Replacements in an antibody Fv modelled against a Bradyrhizobium phage integrase N-terminal SAM-like domain-containing protein

Target sequence: MTDEAMSPLRRCMIEDMTIRKFAPKTQHDYVQRVKSFAAFLGRSPDTASFEDVRRYQLHLAASGVGVPTINQTVSTLRFFFRVTLKRHEIVEHNR

Starting Fv, numbered sequentially along each chain: VH: EVQLQQFGAELVKPGASVKISCKASGYTFTAYNIDWVKQSHGKSLEWIGDISLILDDIVYNQKFKGKATLTVDKSSSTAYMELRSLTSEDTAIYYCAREGRSSMDHWGQGTSVTVSS VL: DIVMTQSPSSLSVSAGEKVTMSCKSSQSLLRSSYRGNLLAWYQQKPGQPPKLLISGASTRASGVPDRFTGSGSGTDFTLTISSVQAEDLAVYYCQNDDPFSSTFGAGTKLELK

Predicted complex (target, then binder):
Amino acid sequence: MTDEAMSPLRRCMIEDMTIRKFAPKTQHDYVQRVKSFAAFLGRSPDTASFEDVRRYQLHLAASGVGVPTINQTVSTLRFFFRVTLKRHEIVEHNR
Amino acid sequence: EVQLQQFGAELVKPGASVKISCKASGYTFTAYNIDWVKQSHGKSLEWIGDISLILDDIVYNQKFKGKATLTVDKSSSTAYMELRSLTSEDTAIYYCAREGRSSMDHWGQGTSVTVSS
Amino acid sequence: DIVMTQSPSSLSVSAGEKVTMSCKSSQSLLRSSYRGNLLAWYQQKPGQPPKLLISGASTRASGVPDRFTGSGSGTDFTLTISSVQAEDLAVYYCQNDDPFSSTFGAGTKLELK
């Protein structure tokens, strides 16, 4: 995955957070958590399935990540999938 | 074929609770959200809320917080909605729907709940 | 909550005619250049659940005939049926498809003369 593949999606996410008045620190943290998720996938996060999200949560738990950090990651992914990626066409067919 | 099976009708008394079910088949249950929608006779549709199976998270319409409780049983691919403290205003048809990327693309046939005093 | 206003409340037309109905939202439903408009249209025939026609303001759902076209952006949306068929008799609802606070219009009832 390249930074170019992330640019439009990252911009959409920043727009969504700005409209909702997220503090700059929160916006930075959310972007970094989605970037980490994309690194886990090995592809753009807009191609993720719900199964990919489950695997990532298990990966974090198996890696010794604490519950507070996992909860913050879930909150970020909830925002990403429900707000930024309210997607109509591409990813739901993938397992 | 995607199906969301709901059962017909419930006649209940004011103050009681009812739990209605929505059994999914024909697709990967955990890959979609399940939404619930109320339709009172002669009126429009009201979104009650949804449950995301992968995130284990529930979103309620503020109007229905405290009235509706959404749950799932993943092993039986069944979603449930419990309505508590029933009044005549709760008389309606209640639909479950699968929500993916393309809005609510499959709906159950609805369960008619009638609250009679 | 975002108020969805549909007009007219009912239409009576002859088979084969073109029908246009309006849906207006109290706030913009355009979320971003990537996601577009969070607006859906549903058809509900008597005694049946709603059926998805259009998502994203203009994307036809699987199996929906070409005669159904969704258009518009922001706060003003239109559903067009290019040549009404007998099976199109229904109430049509628009929906603000927001993931946290979804709302529906009151519907437009389509009848044949």
């Amino acid at each position: 995955m390249t930074d170019e593949a992330m640019s439009p999606l990252r911009r959409c996410m920043i727009e969504d957070m700005t409209i909702r008045k997220f503090a700059p620190k929160t916006q930075h943290d959310y972007v970094q958590r989605v970037k980490s998720f994309a690194a886990f996938l090995g592809r753009s996060p807009d191609t993720a399935s719900f199964e990919d999200v489950r695997r990532y949560q298990l990966h974090l738990a198996a890696s010794g990540v604490g519950v507070p950090t996992i909860n913050q990651t879930v909150s970020t992914l909830r925002f990403f999938f429900r707000v930024t990626l309210k997607r109509h066409e591409i990813v739901e067919h993938n397992r | 074929e995607v199906q969301l099976q709901q059962f017909g009708a419930e006649l209940v008394k004011p103050g009681a609770s009812v739990k209605i079910s929505c059994k999914a088949s024909g697709y990967t249950f955990t890959a979609y959200n399940i939404d619930w929608v109320k339709q009172s006779h002669g009126k429009s549709l009201e979104w009650i809320g949804d449950i995301s199976l992968i995130l284990d998270d529930i979103v309620y319409n503020q109007k229905f917080k405290g009235k509706a409780t959404l749950t799932v049983d993943k092993s039986s691919s069944t979603a449930y909605m419990e309505l508590r403290s029933l009044t005549s205003e709760d008389t309606a048809i209640y639909y479950c729907a699968r929500e993916g990327r393309s809005s609510m693309d499959h709906w159950g046939q609805g369960t008619s709940v009638t609250v009679s005093s | 909550d975002i108020v969805m206003t549909q007009s007219p409340s009912s239409l009576s037309v002859s088979a084969g005619e073109k029908v246009t109905m309006s849906c207006k939202s109290s706030q913009s439903l355009l979320r971003s250049s990537y996601r577009g408009n969070l607006l859906a249209w549903y058809q509900q025939k008597p005694g049946q659940p709603p059926k998805l026609l259009i998502s994203g303001a203009s994307t036809r759902a699987s199996g929906v005939p070409d005669r159904f076209t969704g258009s518009g952006s922001g706060t003003d949306f239109t559903l067009t049926i290019s040549s009404v068929q007998a099976e199109d008799l229904a109430v049509y609802y628009c929906q603000n498809d927001d993931p946290f606070s979804s709302t529906f219009g009151a519907g437009t009832k389509l009848e044949l003369k």

Every structure and outcome here reflects a computational prediction, not a laboratory measurement.

Round 1. Following light-chain Y34I, the Fv is predicted to bind more weakly than the starting design, which remains the reference. Tyr34, in CDR-L1, lies against target Leu9 and Cys12 and hydrogen-bonds to target Asp46. Isoleucine is shorter and has no hydroxyl, so it probably cannot serve both roles, although the variant yields no reliable pose in which to check this.

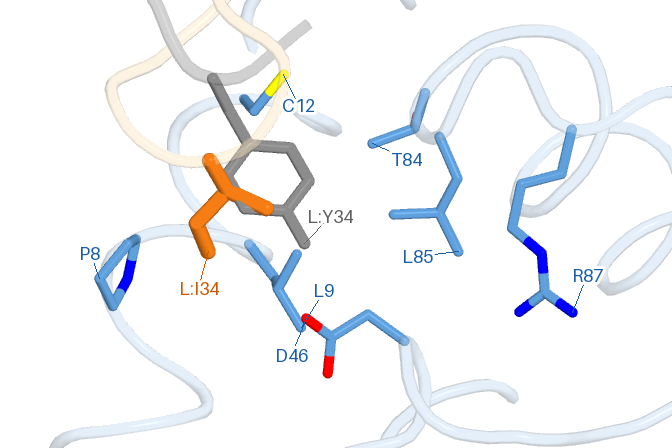
Light-chain Y34I near target Leu9, Cys12 and Asp46, with the old side chain in gray, the new one in orange and target residues in blue. Dashes in these pictures mark polar contacts in a single prediction; a bond that most other predictions lack is treated as absent in the text.

Round 2. Relative to the reference, heavy-chain Y32H/S103Q probably binds about the same. Tyr32 in CDR-H1 only grazes target Glu92, and His32 makes no lasting contact, nor does either residue at position 103 in CDR-H3. The pose shifts, bringing light-chain Arg31 against target Glu15 and Ile19, while light-chain Arg35 loses its contacts with target Thr84 and Leu85. These and other exchanges appear to cancel, and the pair is not retained.

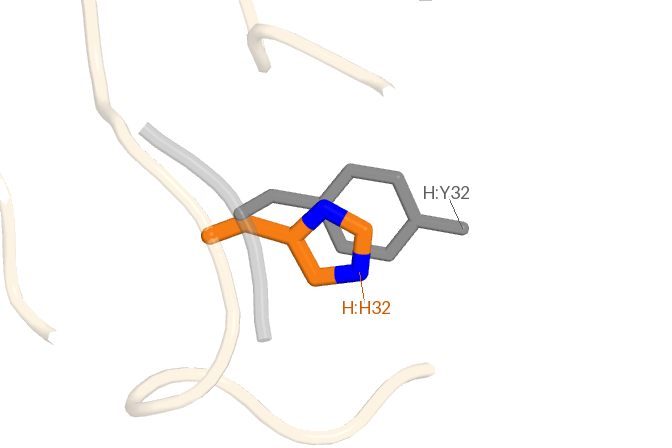
Heavy-chain Y32H, with the old binder laid onto the new pose and no target residue close enough to draw.

Round 3. The binder with heavy-chain L55R is predicted to underperform the reference. Leu55, in CDR-H2, rests against target Arg78, whose long side chain offers a partly nonpolar surface. An arginine here would set one positive charge beside another, a plausible cause of the decline. The variant cannot be placed with confidence, and Leu55 stays.

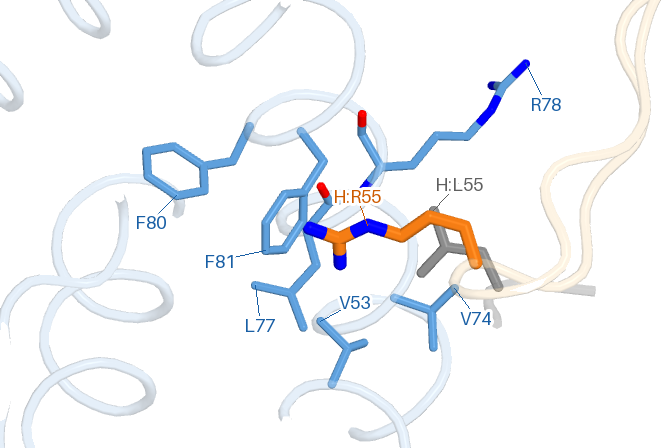
Heavy-chain L55R near target Val53, Leu77, Arg78 and Phe81, with the variant laid onto the earlier pose.

Round 4. Heavy-chain I54L/D57G/G100S is annotated as affinity-reducing in the prediction. In the reference, CDR-H2 places Ile54 against target Val53, and its Asp57 forms salt bridges with target Arg78 and Arg82. Gly100 in CDR-H3 only brushes target Arg87. Glycine at 57 removes a carboxylate that serves two arginines, which makes it the likeliest liability. With three replacements and no dependable pose, that remains an inference, and all three are dropped.

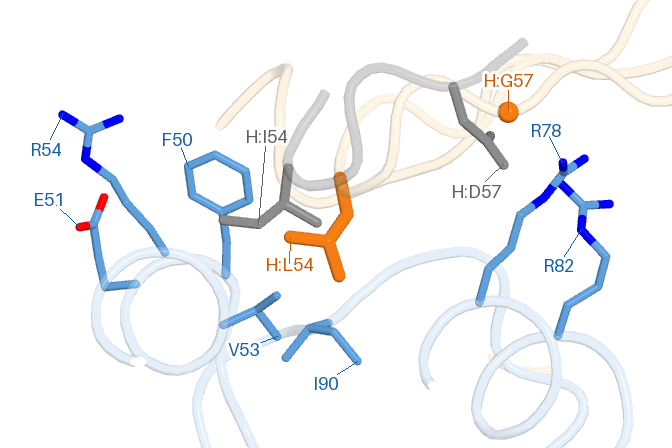
Heavy-chain I54L/D57G near target Phe50, Val53, Arg78 and Arg82.

Round 5. The model estimates that light-chain Y34L/R35V diminishes binding, and the reference is unchanged. Arg35, next to Tyr34 in CDR-L1, forms a salt bridge with target Asp16, hydrogen-bonds to the backbone of target Val83 and Thr84, and lies along target residues 84 to 86. Valine has neither the reach nor the polar groups for this, and leucine cannot reproduce the Tyr34 hydrogen bond. No well-defined complex emerges, and either loss could be responsible.

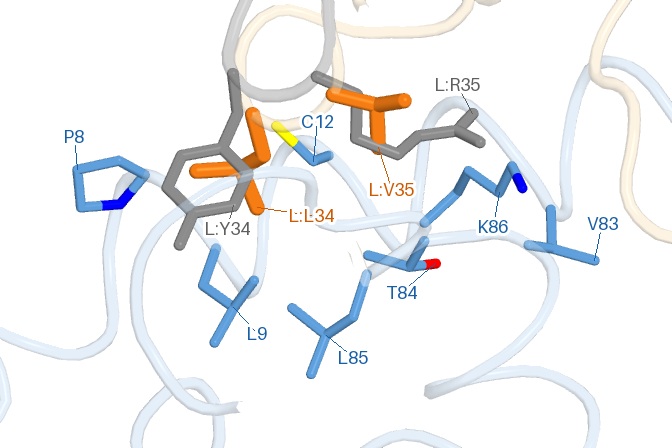
Light-chain Y34L/R35V near target Leu9, Cys12, Val83, Thr84 and Lys86, with the variant laid onto the earlier pose.

Round 6. Engineered into the reference, heavy-chain L55P/S102T with light-chain P99T is expected to loosen binding. Heavy-chain Ser102 is marginal, just reaching target His88, but Leu55 covers target Arg78, and light-chain Pro99 in CDR-L3 sits against target Arg82 and Val83. Introducing one proline and removing another could reshape two contacting loops at once. The pose is too uncertain to apportion the effect, and the set is discarded.

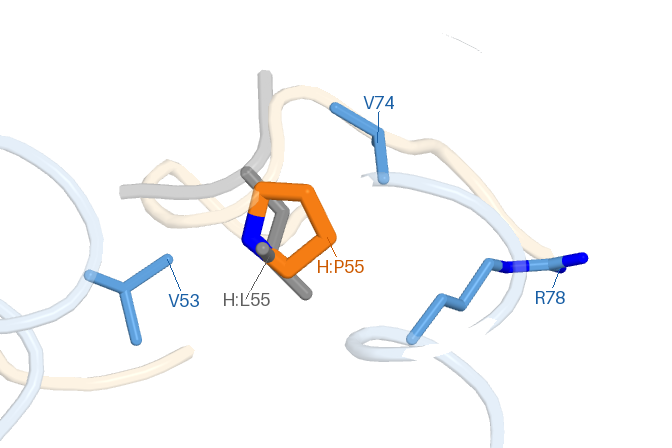
Heavy-chain L55P near target Val53, Val74 and Arg78, with the variant laid onto the earlier pose.

Round 7. Following light-chain R31L, the Fv is predicted to bind much more strongly, and this variant becomes the reference. Arg31 in CDR-L1 makes only glancing contact with target Asp16, and Leu31 is similarly light on target Asp16, Ile19 and Lys86. The larger change lies elsewhere. As the pose shifts, heavy-chain Arg101 in CDR-H3 gains a hydrogen bond to the backbone of target Asp46, a backbone-to-backbone bond with target Arg87 and contact with target Glu89, while light-chain Arg35 leaves target Leu85. Removing a positive charge near target Lys86 may let the Fv settle differently, so the benefit is probably indirect.

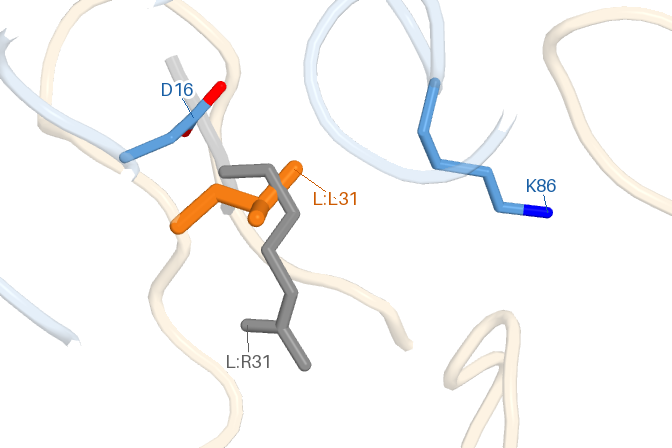
Light-chain R31L near target Asp16 and Lys86.

Round 8. Relative to the new reference, heavy-chain N33R/L55F with light-chain Y34L probably binds far worse and is rejected. Heavy-chain Leu55 now nestles among target Leu77, Arg78, Phe81 and Arg82, where a rigid phenyl ring may not fit. Heavy-chain Asn33 in CDR-H1 skims target Arg82, so arginine there risks repulsion. Light-chain Tyr34, now against target Cys12 and Val91, loses its ring. Each is a possible cause, and the variant has no trustworthy pose to distinguish them.

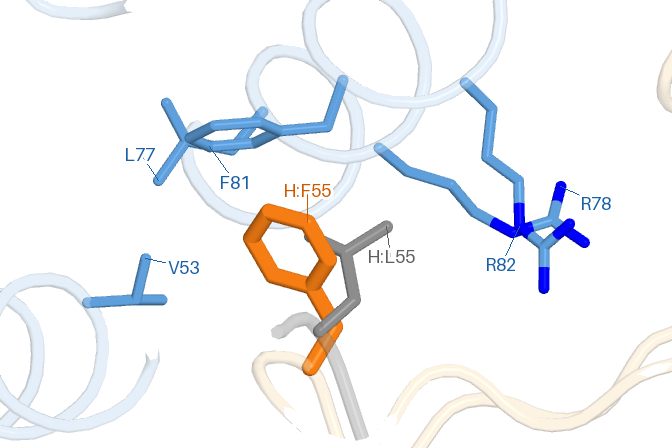
Heavy-chain L55F near target Leu77, Arg78, Phe81 and Arg82, with the variant laid onto the earlier pose.

Round 9. The binder with heavy-chain S52K is predicted to underperform the reference by a wide margin. Ser52 in CDR-H2 sits at the edge of contact with target Arg82, the residue that heavy-chain Asp50 and Asp57 engage in the starting design. Lysine would bring a long, positively charged side chain to this spot, and repulsion is a reasonable explanation, though no convincing pose is obtained. The replacement is not kept.

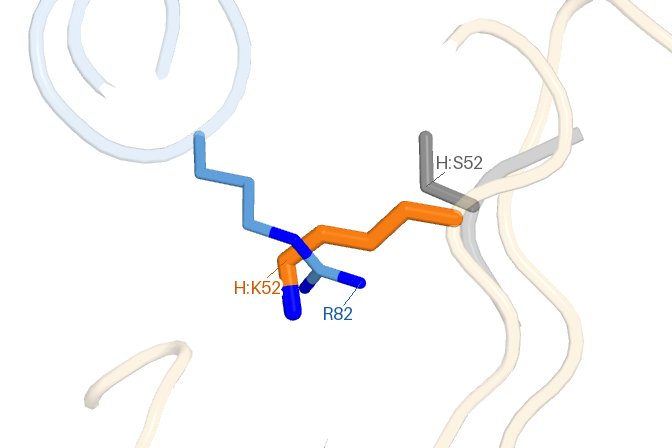
Heavy-chain S52K near target Arg82, with the variant laid onto the earlier pose.

Round 10. Light-chain R35Y is annotated as strongly affinity-reducing in the prediction. In the reference, Arg35 pairs with target Asp16 and hydrogen-bonds to the backbone of target Val83, Thr84 and Lys86, while its own backbone bonds to target Arg87. Tyr35 instead contacts target Cys12, Arg87 and His88, with a hydrogen bond to the last. Heavy-chain Arg101 also loses its bonds to target Asp46 and Arg87. A neutral ring apparently cannot stand in for a guanidinium group that satisfies a carboxylate and several backbone carbonyls together, and Arg35 stays.

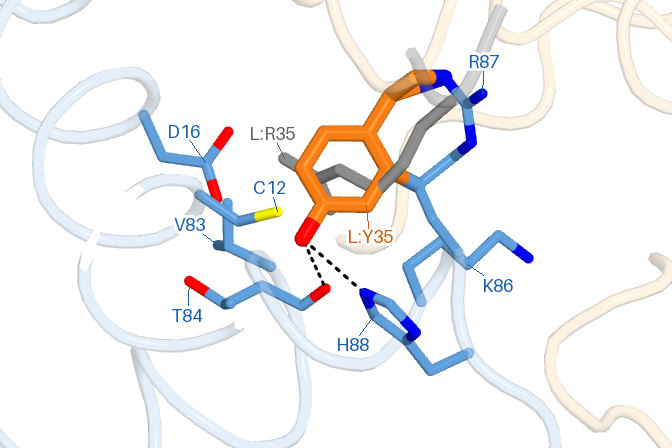
Light-chain R35Y near target Asp16, Val83, Thr84, Lys86, Arg87 and His88.

Round 11. The model estimates that heavy-chain T30Y/L53S with light-chain Y34V greatly diminishes binding, so none is adopted. Heavy-chain Thr30 in CDR-H1 and Leu53 in CDR-H2 both lie at the fringe of target Phe50, whereas light-chain Tyr34 has firmer contact with target Cys12 and Val91. The variant's placement is unresolved. The result agrees with the earlier aliphatic replacements of Tyr34, but the heavy-chain changes may contribute.

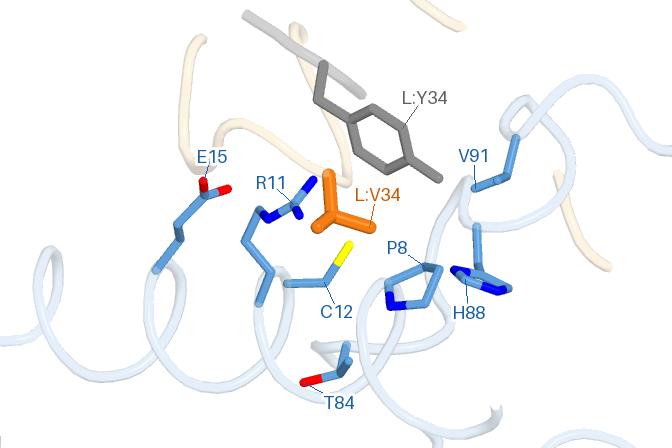
Light-chain Y34V near target Pro8, Cys12 and Val91, with the variant laid onto the earlier pose.

Round 12. Engineered into the reference, heavy-chain A31S with light-chain F100Y is expected to tighten binding, and both are carried forward. Neither residue at heavy-chain position 31 holds a target contact. In CDR-L3, Tyr100 keeps the contacts of Phe100 with target Arg82 and Val83 but not with Arg78. Meanwhile heavy-chain Thr30 settles against target Phe50, and heavy-chain Ile54 and Leu55 against target Val53, although Leu55 leaves target Arg82. Better nonpolar packing by these loops may account for the gain, which cannot be assigned to either replacement alone.

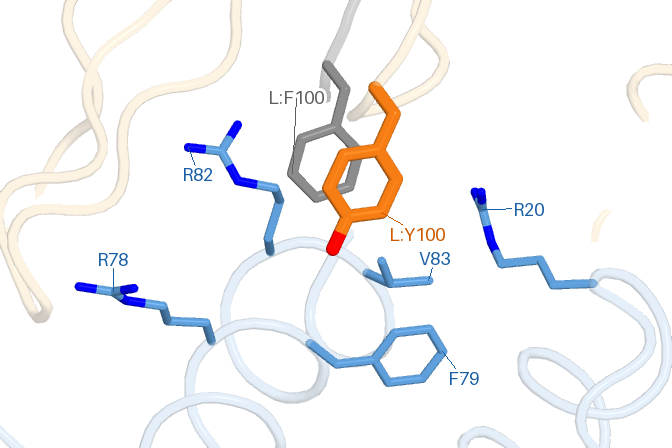
Light-chain F100Y near target Arg78, Phe79, Arg82 and Val83.

Round 13. Following light-chain S55D, the Fv is predicted to bind more weakly, and the reference stands. Ser55, a framework residue, has only slight contact with target Arg87, and Asp55 turns this into a salt bridge. However, two backbone hydrogen bonds disappear, from heavy-chain Leu55 to target Arg78 and from light-chain Pro99 to target Arg82. A new charge pair at the periphery seems not to repay the loss of these central contacts.

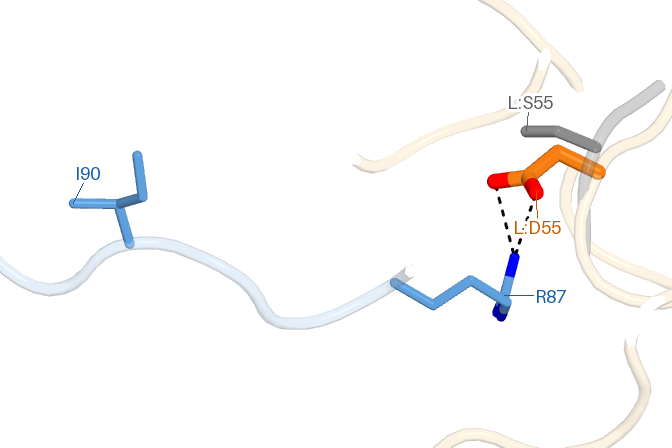
Light-chain S55D near target Arg87 and Ile90.

Round 14. Relative to the reference, light-chain Y34W/D98Y probably binds far worse and is set aside. Tyr34 contacts only target Cys12 at this stage, while the larger Trp34 also reaches target Pro8, Arg11 and Glu15 and hydrogen-bonds to Glu15. In CDR-L3, Tyr98 gives up the salt bridge between Asp98 and target Arg20. Heavy-chain Arg101 gains a salt bridge with target Asp46, but heavy-chain Thr30 leaves target Phe50, and heavy-chain Leu55 exchanges target Val53 and Leu77 for Arg82. The added contacts may come at the expense of nonpolar packing by the heavy chain.

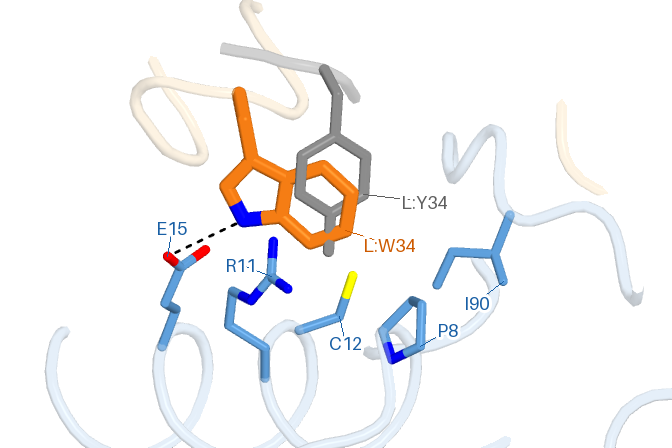
Light-chain Y34W near target Pro8, Arg11, Cys12 and Glu15.

Round 15. The binder with light-chain L31Y/P99V is predicted to fall far short of the reference, which is kept. Leu31 lightly borders target Glu15, Asp16, Ile19, Lys86 and Arg87, where tyrosine may be too bulky. Pro99 rests on target Arg82 and Val83 and bonds to Arg82 through its backbone, an arrangement that may depend on the proline ring. No credible pose is available to separate these explanations.

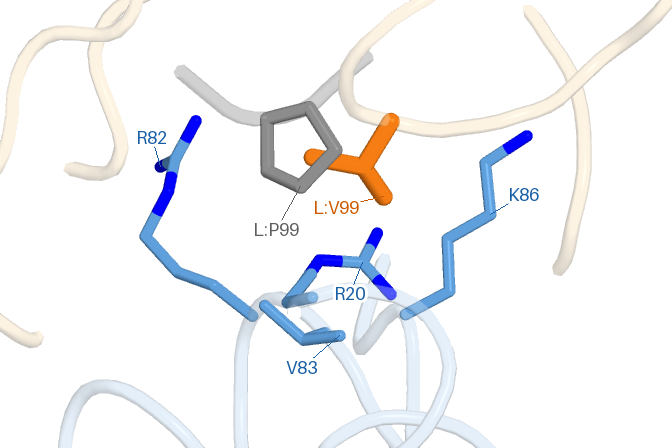
Light-chain P99V near target Arg20, Arg82, Val83 and Lys86.

Round 16. Light-chain Y34F is annotated as strongly affinity-reducing in the prediction and is not adopted. Phe34 lies against target Cys12 just as Tyr34 does. Light-chain Asp97 gains contact with target Lys86, but backbone hydrogen bonds from heavy-chain Ser102 to target Lys86 and from light-chain Arg35 to target Arg87 are lost. The hydroxyl evidently matters to the prediction, yet it makes no hydrogen bond to the target in this reference, so the local contacts do not explain the size of the effect.

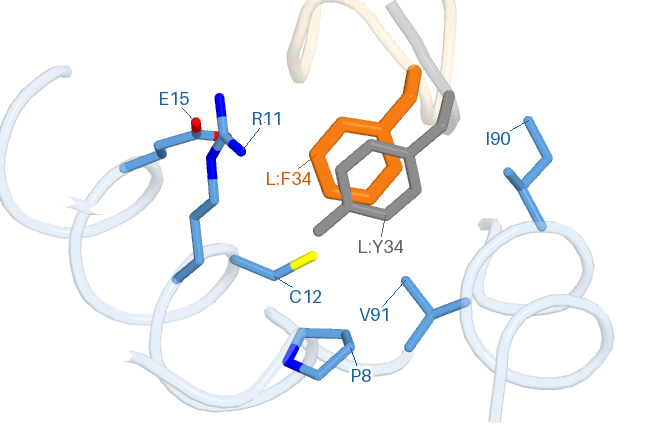
Light-chain Y34F near target Pro8, Cys12, Glu15 and Val91.

Round 17. The model estimates that heavy-chain S52L/I58G/E99S boosts binding, and all three enter the reference. Leu52 lies against target Phe81 and Arg82, where serine scarcely reached Arg82. Gly58, like Ile58, is marginal to target Arg82. In CDR-H3, Ser99 forfeits the salt bridge between Glu99 and target Lys86. Also lost are the light-chain Asp98 salt bridge with target Arg20, and the contact with target Val53 and backbone bond to target Arg78 made by heavy-chain Leu55. Uncharged packing at position 52 is an attractive explanation, consistent with the result for lysine there, but no variant isolates it.

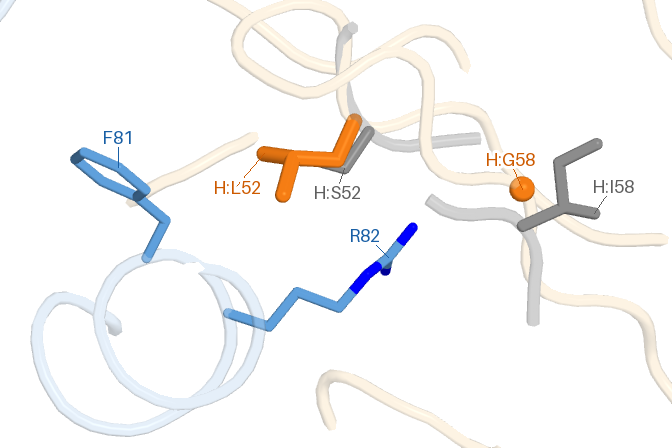
Heavy-chain S52L/I58G near target Phe81 and Arg82.

Round 18. Engineered into the reference, heavy-chain R101D with light-chain R35T is expected to loosen binding greatly and is not retained. Arg101 lies against target Asp46 and Leu85 and bonds to the backbone of target Asp46 and Arg87, whereas Asp101 merely skirts target residues 85 to 88. Thr35 hydrogen-bonds to target Asp16 but keeps none of the other Arg35 interactions. The pose shifts, and heavy-chain Ser102 loses its backbone bond to target Lys86. Both short side chains probably lack the reach of the arginines they replace.

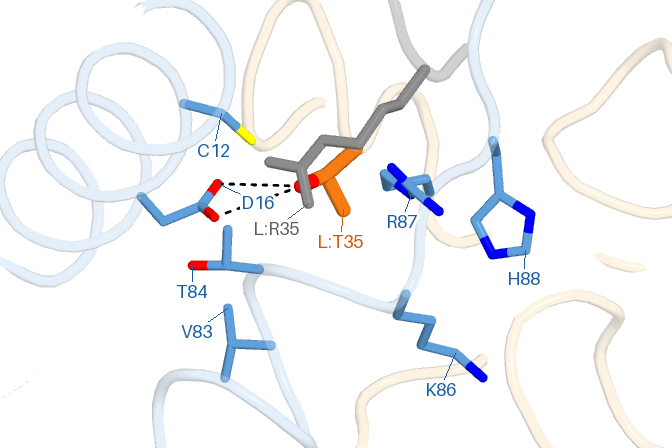
Light-chain R35T near target Asp16, Val83, Thr84, Lys86 and Arg87.

The best design overall is the reference from round 17, carrying heavy-chain A31S/S52L/I58G/E99S and light-chain R31L/F100Y. It has a confidently modelled interface and is predicted to bind far better than the starting Fv.

Final sequence: VH: EVQLQQFGAELVKPGASVKISCKASGYTFTSYNIDWVKQSHGKSLEWIGDILLILDDGVYNQKFKGKATLTVDKSSSTAYMELRSLTSEDTAIYYCARSGRSSMDHWGQGTSVTVSS VL: DIVMTQSPSSLSVSAGEKVTMSCKSSQSLLLSSYRGNLLAWYQQKPGQPPKLLISGASTRASGVPDRFTGSGSGTDFTLTISSVQAEDLAVYYCQNDDPYSSTFGAGTKLELK

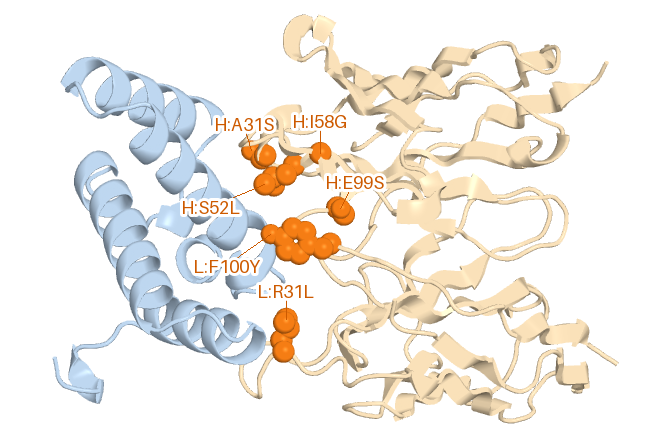
The final complex, with the target in pale blue, the binder in pale orange and side chains that differ from the start as orange spheres.

The predictions favor a binder that surrounds target Arg78 and Arg82 with carboxylates and uncharged packing. Heavy-chain Asp50 and Asp57 supply the salt bridges. Aliphatic side chains at heavy-chain positions 52, 54 and 55 cover the adjoining patch of target Val53, Leu77 and Phe81, and light-chain Pro99 and Tyr100 cover target Arg82 and Val83. Added positive charge at heavy-chain position 52 or 55 is disfavored.

Target residues 83 to 87 call for hydrogen bonds, many of them to the backbone. Light-chain Arg35 provides several while pairing with target Asp16, heavy-chain Arg101 links target Asp46 and Arg87, and light-chain Asp97 answers target Lys86. The predictions favor keeping both arginines, leucine over arginine at light-chain position 31, and tyrosine at light-chain position 34, where even phenylalanine is poorly tolerated. They disfavor replacements that gain a peripheral salt bridge or a larger local contact while disturbing the packing and backbone bonds elsewhere.